Researcher: This site poses a mixed chemical problem. A greasy patch lies beside a strand whose backbone is open to pairing, and acidic and basic side chains are scattered around both. One binder surface has to satisfy all of it. The target is a polymerase nucleotidyl transferase domain-containing protein from Sphingomonadales, and the binder is a nanobody.

Target sequence: MTRILEVFGFGSFFRGAKDAKDIDILLIHQSSDPASCRFAIECKAHFQHHLPNVDVVMLSKTEEAQKQFIAKSGALGLGTIASKDSRMQVSNMARLIIRRNEITTEVPSC

Starting nanobody: QVQLVESGGGLVQAGGSLRLSCAASGALSSLNTVTWFRQAPGKEREFVAAVDIGDGRLTYLPSVKGRFTISRDNAKNTVYLQMSSLKPEDTAVYYCGGLQLSPGGNGGLYDYWGQGTQVTVSS

Folding the sequences together gives this model.
Amino acid sequence: MTRILEVFGFGSFFRGAKDAKDIDILLIHQSSDPASCRFAIECKAHFQHHLPNVDVVMLSKTEEAQKQFIAKSGALGLGTIASKDSRMQVSNMARLIIRRNEITTEVPSC
Amino acid sequence: QVQLVESGGGLVQAGGSLRLSCAASGALSSLNTVTWFRQAPGKEREFVAAVDIGDGRLTYLPSVKGRFTISRDNAKNTVYLQMSSLKPEDTAVYYCGGLQLSPGGNGGLYDYWGQGTQVTVSS
């Protein structure tokens, strides 16, 4: 059975603050059964291994519907992690996150 | 890479409406999210609304929910912010931002920003 974990970024790092030290990650797991929770906990540990100073919030889909955390925090979707290849997918996502780049579109000049 | 250009700002009376556009030079499908932010003078940049490109999830700042609507037109490669029931406190420069996790040789997390469009709401 393949499980899916939704990954979001929130907090000042993902809102463009240049001096942000903490990386805030939200993981949404499909349900609150033990297997879904274990999958989310494993992915959290992999994110913590690859990202310095990461703070991870975990919620089930039901808990998110009740709390409205995404809306209240303005969390931005980063993609999903599938249980089949979760270690590689987390590693790949973490590697991209730590190579943060900012690009501003310049106003055309005369 | 992706360039984002905002347009549609202007001066409007309280209670009025405006539609902001965020035109992308590259495919919107290459982005993870497109987000509207705003910044009033002397204040920090504030999240307003976002669309997650993959699943279409929409997110709104609570104070604008019900008044503002974010949408996108894939054929025009554009994201819109429809603003209604505008209030003087909505006065700000509105920015369109894009977030992309780009794989490849020089892969990374890319934050794209437009130059902003002014919205002024008179009382």
């Amino acid at each position: 059975m393949t499980r899916i974990l939704e990954v979001f970024g929130f907090g000042s790092f993902f809102r463009g603050a240049k001096d942000a030290k903490d990386i805030d990650i939200l993981l949404i797991h499909q349900s609150s059964d033990p297997a879904s929770c274990r999958f989310a906990i494993e992915c959290k540990a992999h994110f913590q291994h690859h990202l310095p100073n990461v703070d991870v919030v975990m919620l089930s889909k039901t808990e998110e519907a009740q709390k409205q955390f995404i809306a209240k925090s303005g969390a931005l979707g980063l993609g999903t992690i599938a249980s089949k290849d979760s270690r590689m997918q987390v590693s790949n996502m973490a590697r991209l996150i730590i190579r943060r780049n900012e690009i501003t579109t310049e106003v055309p000049s005369c | 890479q992706v360039q984002l250009v905002e347009s549609g700002g202007g001066l409007v009376q309280a209670g009025g409406s405006l539609r902001l556009s965020c035109a992308a030079s590259g495919a919107l499908s290459s982005l993870n999210t497109v987000t509207w932010f705003r910044q009033a003078p002397g204040k920090e940049r504030e999240f307003v609304a976002a669309v997650d490109i993959g699943d279409g999830r929409l997110t709104y700042l609570p104070s604008v929910k019900g008044r503002f609507t974010i949408s996108r037109d894939n054929a025009k490669n554009t994201v819109y912010l429809q603003m209604s029931s505008l209030k003087p406190e909505d006065t700000a420069v509105y920015y369109c931002g894009g977030l992309q996790l780009s794989p490849g040789g020089n892969g990374g997390l890319y934050d794209y920003w437009g130059q902003g469009t002014q919205v002024t709401v008179s009382s």

Numbers run sequentially along each chain, not by an antibody scheme. How does the starting design sit?

Modeller: Everything here, poses and binding effects alike, is computed; nothing has been measured. In the model, CDR3 lines up along the target's strand R100 to T104, with L109 and D111 pairing backbone to backbone. The binder's L99 and L101 cover the target's L76, L78 and L96. In CDR2, R57 forms a salt bridge with the target's E6, while T59 rests on I70 and A71.

Researcher: Take T35I/Y110I first. T35, at the end of CDR1, packs against the target's L76. Y110, in CDR3, lies on N101 and I103. What happens?

Modeller: A large predicted loss, so the starting design stands. The model finds no pose it trusts, so there are no new contacts to read. Isoleucine is bulkier than threonine and lacks tyrosine's aromatic ring, but the trial can't say which mutation does the harm.

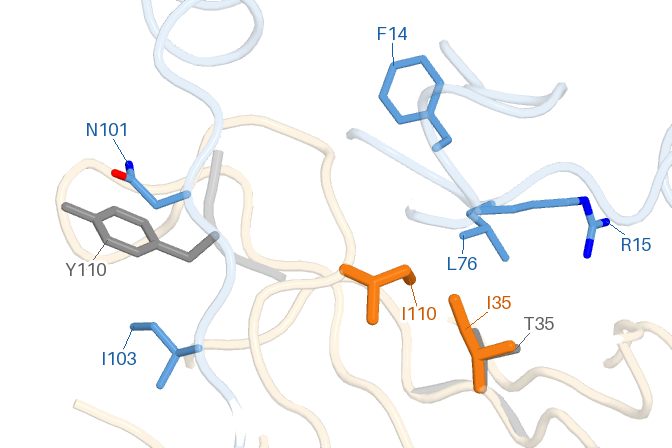
T35I and Y110I laid onto the earlier design's pose, with old side chains gray, new ones orange and target residues blue, among them L76, N101 and I103. Throughout, dashed lines are the polar contacts of just the one model drawn; only those that persist from model to model count as bonds in the text.

Researcher: Next, L101V/D111Y, both in CDR3. L101 packs on the target's L78 and L96. D111 has a salt bridge with R100, touches E102, and pairs through its backbone with N101 and I103.

Modeller: Computed binding goes down sharply, and neither mutation is kept. Again the pose is unreliable. Valine fills less space than leucine, and tyrosine can't replace the aspartate's charge opposite R100. Either could matter; the pair leaves them tangled.

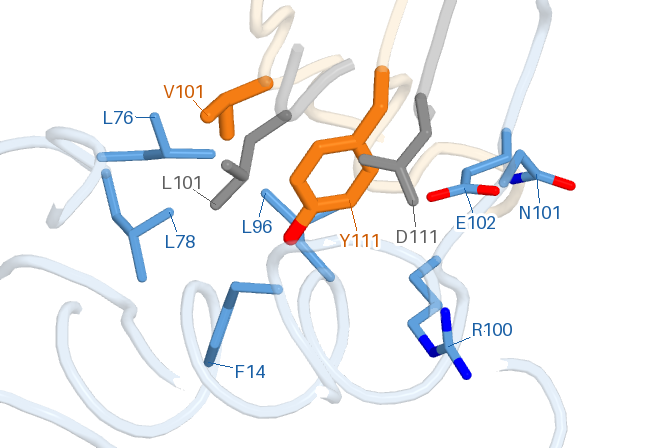
L101V and D111Y, with target residues including L78, L96, R100 and E102.

Researcher: What about P103T? P103 is in CDR3 and only grazes the target's L96.

Modeller: Predicted affinity decreases, though less drastically, and P103 stays. The threonine design has no dependable pose. So slight a contact with L96 doesn't explain the loss, and I'd leave the cause open.

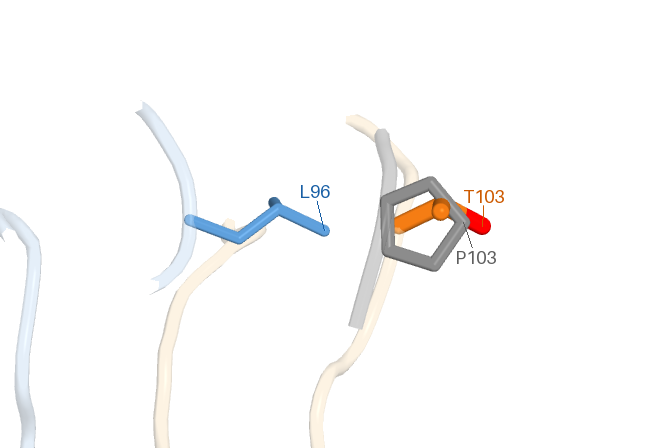
P103T, with the target's L96.

Researcher: Now D55S/D111Y. D55, in CDR2, has no lasting contact with the target. D111 is still the partner of R100, and here L101 is left alone.

Modeller: This pair is predicted to boost binding, and both mutations carry forward. S55 still touches nothing steadily. Y111's side chain hydrogen-bonds to the backbone of the target's F13 and lies over F14, R15, G16 and R100. A large, partly polar ring may make up for the lost salt bridge, although D55S could contribute too.

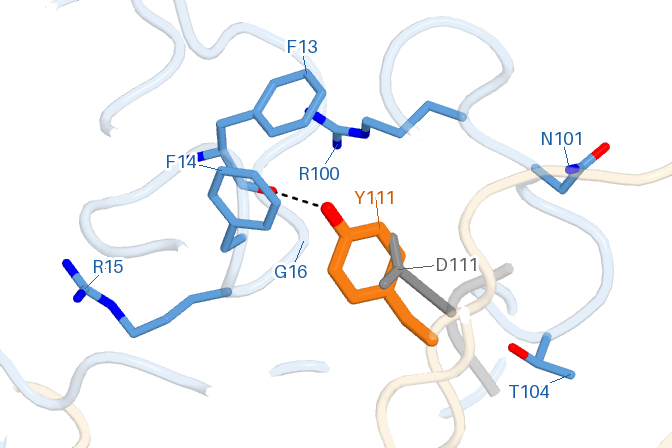
D111Y, with target residues including F13, F14, R15 and R100.

Researcher: On that new best design so far, try N32D. N32 is in CDR1, and its side chain hydrogen-bonds to the backbone of the target's L78.

Modeller: A predicted loss; N32 remains. D32 merely brushes G77 and L78, and the hydrogen bond is gone. L101 gains M93, but L109 lets go of F13. The likely reason is that a negative charge suits this spot less well than a neutral amide.

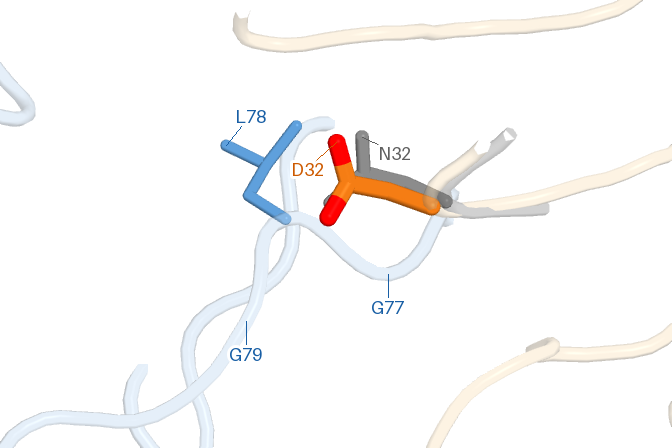
N32D, with the target's G77, L78 and G79.

Researcher: And G104Q? G104, in CDR3, comes only marginally near the target's R99.

Modeller: Predicted binding hardly moves, and the glycine is retained. Q104 makes no lasting contact. The side chain probably points away from the target, which would fit a neutral result.

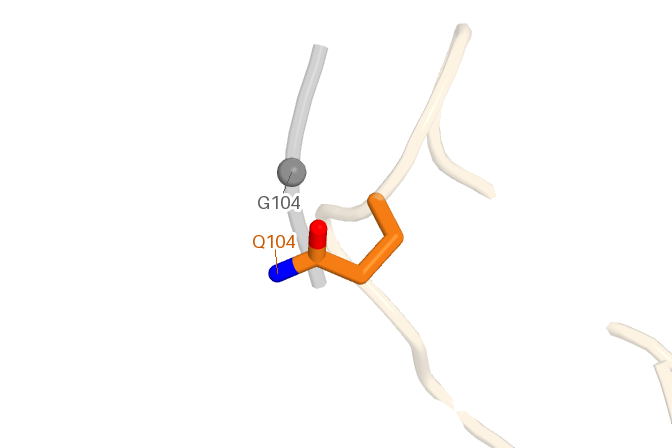
G104Q, where no target residue is close enough to be drawn.

Researcher: Then L101R/Y110F. L101 sits on the target's L78 and L96, and Y110 on N101 and I103.

Modeller: Computed binding falls a long way, and the best design so far is unchanged. No believable pose emerges. Arginine puts a positive charge where leucine met greasy side chains, which is a plausible cause. Phenylalanine keeps the ring and loses only the hydroxyl, but its share can't be separated.

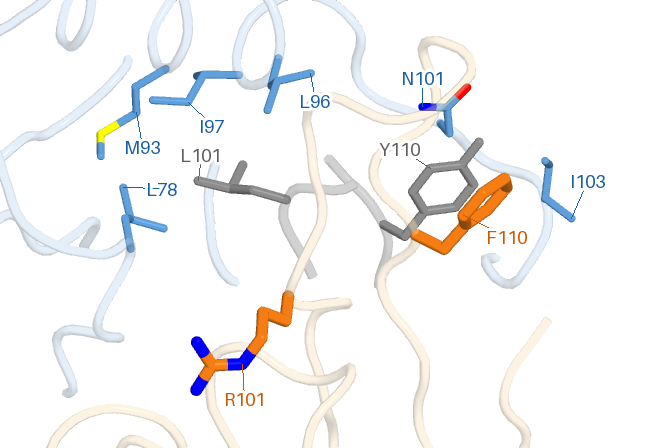
L101R and Y110F laid onto the earlier design's pose, with target residues including L78, L96, N101 and I103.

Researcher: G108M comes next. G108, in CDR3, skims the target's L96, R99 and N101.

Modeller: The methionine is predicted to diminish binding, so G108 stays. M108 does pack on R99, yet its neighbour L109 loses both F13 and a backbone hydrogen bond with R99. Perhaps the added bulk disturbs that pairing.

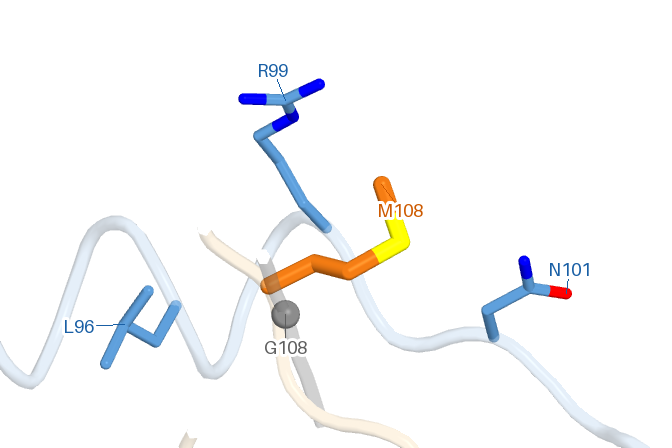
G108M, with the target's L96, R99 and N101.

Researcher: How does T33E fare? T33 is in CDR1, against the target's L76.

Modeller: Badly: a large predicted loss, and threonine is kept. The model can't place this design with confidence. Glutamate is larger and negatively charged, a poor match for a greasy leucine.

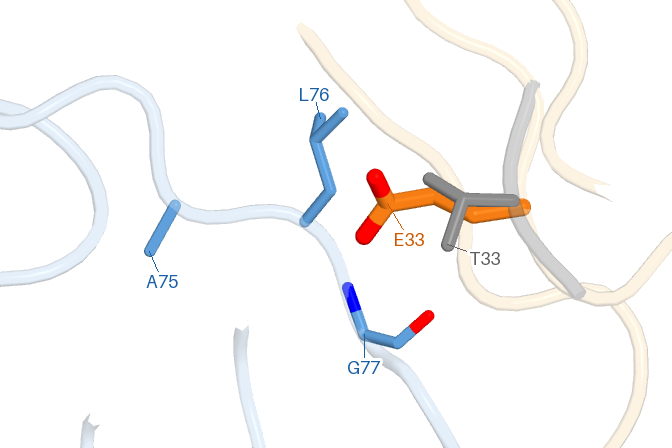
T33E laid onto the earlier design's pose, with the target's A75, L76 and G77.

Researcher: T59L/G108Y pairs two loops. T59, in CDR2, packs on the target's I70 and A71; G108 only skims L96, R99 and N101.

Modeller: Predicted affinity decreases steeply, and neither mutation is adopted. The pose is not reliable. Leucine ought to suit a greasy surface, so T59L isn't an obvious culprit. Bulk at 108 already looked unfavourable with methionine, but this trial doesn't settle the matter.

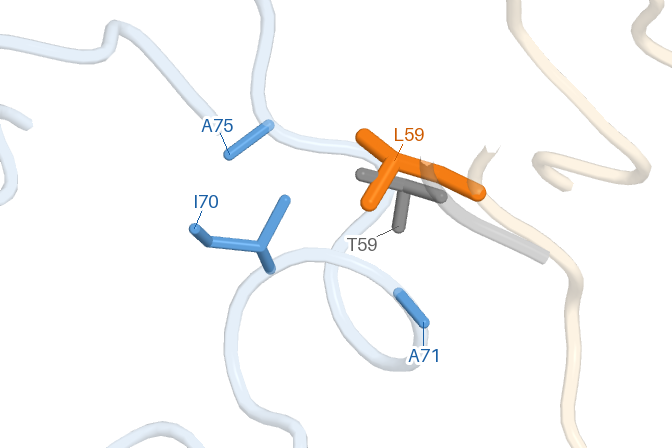
T59L, with the target's I70, A71 and A75.

Researcher: What does L109P do? L109 is in CDR3. It packs on the target's F13, F14 and R100, and pairs through its backbone with L96, R99 and N101.

Modeller: Computed binding collapses, so L109 stays. The pose is lost as well. Proline lacks the backbone N–H that such pairing can use, and its side chain is smaller than leucine's.

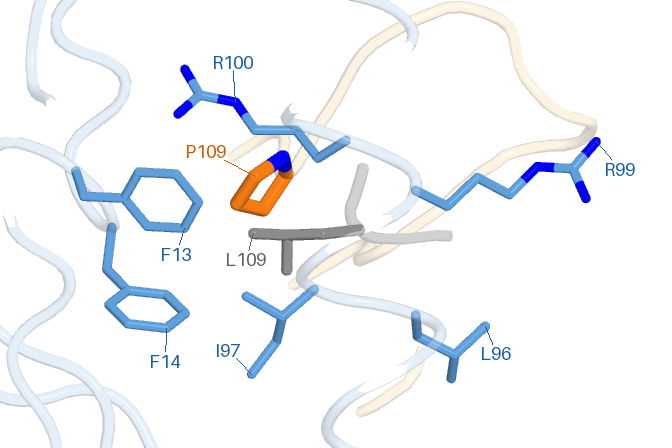
L109P, with target residues including F14, L96, R99 and R100.

Researcher: Consider G107Q/G108K, neighbouring CDR3 glycines that both lightly touch the target's L96, R99 and N101.

Modeller: Another large predicted loss, with both glycines retained and no trustworthy pose. Lysine near R99 would set two positive charges close together, one possible reason. The glutamine's part remains unknown.

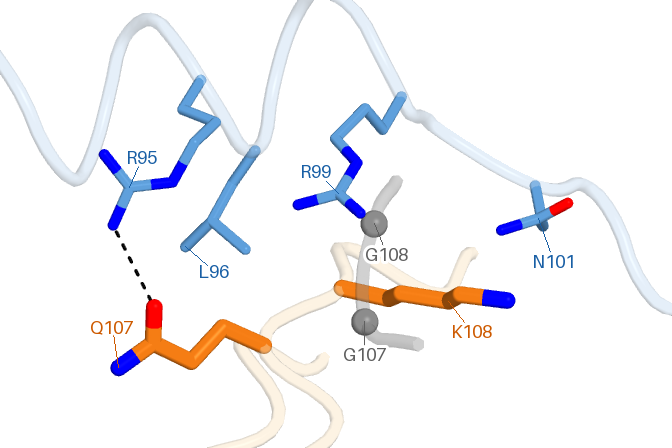
G107Q and G108K, with the target's R95, L96, R99 and N101.

Researcher: Back to 111, with Y111F. The tyrosine's side chain hydrogen-bonds to the backbone of the target's F13 and packs on F14, R15, G16 and R100.

Modeller: No real change is predicted, and Y111 is kept. F111 loses the F13 hydrogen bond but packs on F14, R100 and E102, and its backbone pairs with N101 and I103. The hydroxyl seems to add little overall, perhaps because the new pairing offsets its loss.

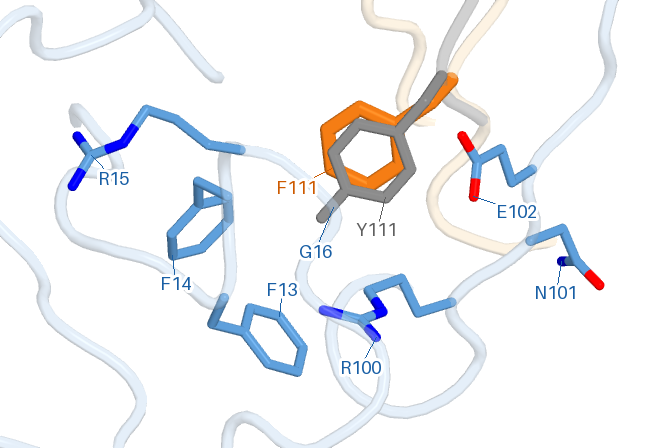
Y111F, with target residues including F13, F14, R100 and E102.

Researcher: T33S is a small change in CDR1, where T33 packs on the target's L76.

Modeller: Predicted affinity increases by a wide margin, and S33 carries forward. Its side chain hydrogen-bonds to the backbone of the target's G77 and packs there instead of on L76. N32 now packs on L78 and F47 on I70, though D52 ends up near E6, negative beside negative. Serine's smaller size may allow the closer polar contact.

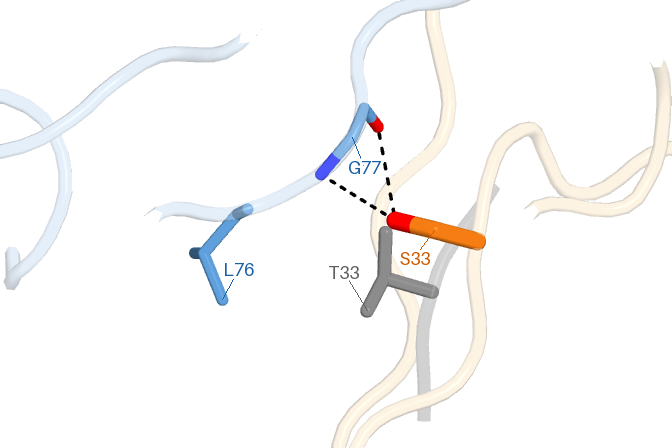
T33S, with the target's L76 and G77.

Researcher: With S33 in place, L101I. L101 now packs on the target's L78, M93 and L96.

Modeller: A large predicted loss; leucine stays. I101 still meets L78 and L96 but not M93, F47 leaves I70, and D52 leaves F8. Isoleucine is just as greasy, so its different shape may be the issue, but these contacts don't fully account for so big a drop.

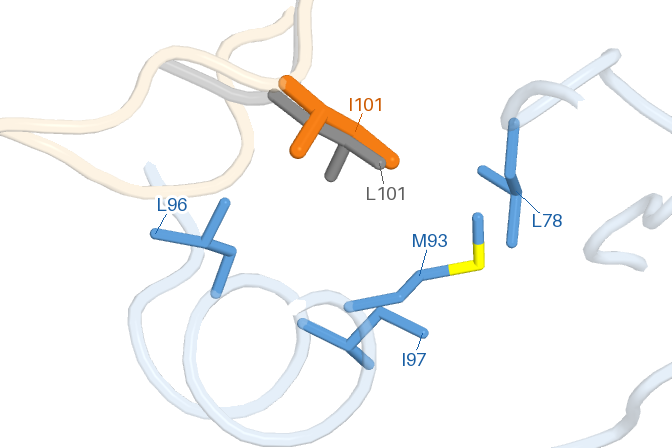
L101I, with the target's L78, M93, L96 and I97.

Researcher: D52L/Y111N joins CDR2 and CDR3. D52 touches the target's F8 but lies near the like-charged E6. Y111 now packs on L76.

Modeller: Computed binding goes up, and both mutations are carried forward. L52 packs on E6, F8, G77 and G79, and S55 gains a hydrogen bond to E6. N111's side chain hydrogen-bonds to the backbone of F14, while its own backbone pairs with N101 and I103. Removing a negative charge beside E6 probably helps, but the two mutations' shares can't be divided.

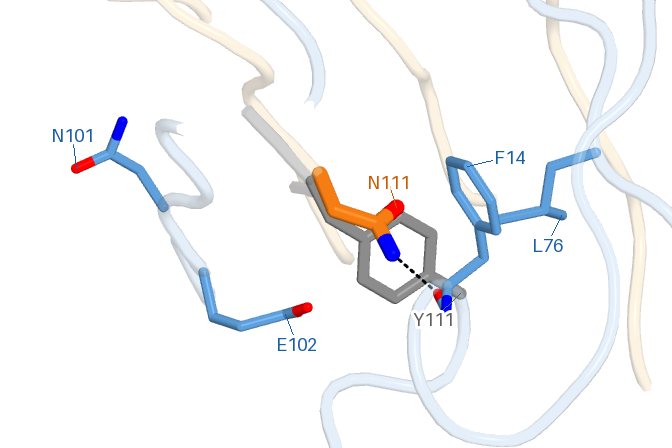
Y111N, with the target's F14, L76, N101 and E102.

Researcher: And G107Y, on that design? G107's backbone hydrogen-bonds to the target's R99.

Modeller: Predicted binding stays level, so G107 is retained. Y107 packs on L96 and R99 in place of the hydrogen bond. One contact may simply pay for the other.

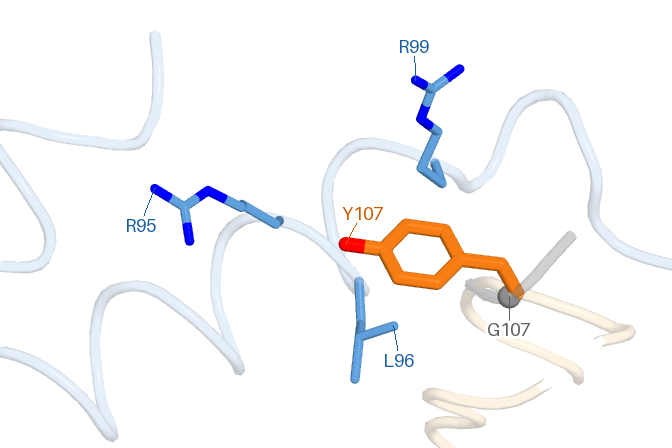
G107Y, with the target's R95, L96 and R99.

Researcher: Which design finishes as the best?

Modeller: The one carrying T33S/D52L/D55S/D111N, with a large predicted gain over the start and a confident modelled pose.

Final nanobody: QVQLVESGGGLVQAGGSLRLSCAASGALSSLNSVTWFRQAPGKEREFVAAVLIGSGRLTYLPSVKGRFTISRDNAKNTVYLQMSSLKPEDTAVYYCGGLQLSPGGNGGLYNYWGQGTQVTVSS

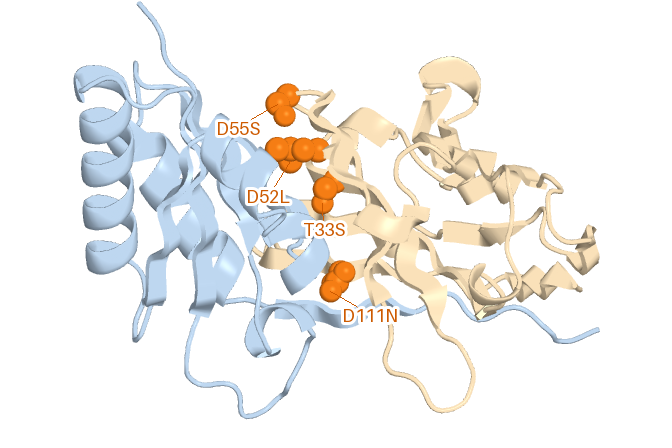
The whole final complex, target pale blue and binder pale orange, with the side chains that differ from the start shown as orange spheres.

Researcher: So what does this target want from a binder?

Modeller: The predictions favor a greasy core in CDR3. Position 101 wants leucine over the target's L78, M93 and L96: isoleucine alone costs a lot, and valine and arginine each appear in losing pairs. Position 109 wants leucine too, with its backbone free to pair; proline is one to avoid.

In CDR1, they favor small or neutral polar side chains that reach the target's backbone: serine at 33, facing G77, and asparagine at 32, facing L78. Acidic replacements do worse at both.

Near the target's E6, keep R57's positive charge, which no trial altered. Leucine at 52 and serine at 55 look favourable, though each arrived with another mutation. Position 111 is adaptable: tyrosine and phenylalanine score alike, and asparagine came in with a gain shared with D52L. The original salt bridge to R100 isn't essential.

Glycine is the safer choice at 108, since methionine alone hurts and larger residues there belong to losing pairs. Positions 104 and 107 tolerate the single changes tried, without benefit. P103 is worth keeping, for reasons the contacts don't show. T35, T59 and Y110 changed only in losing pairs, so their own preferences remain open.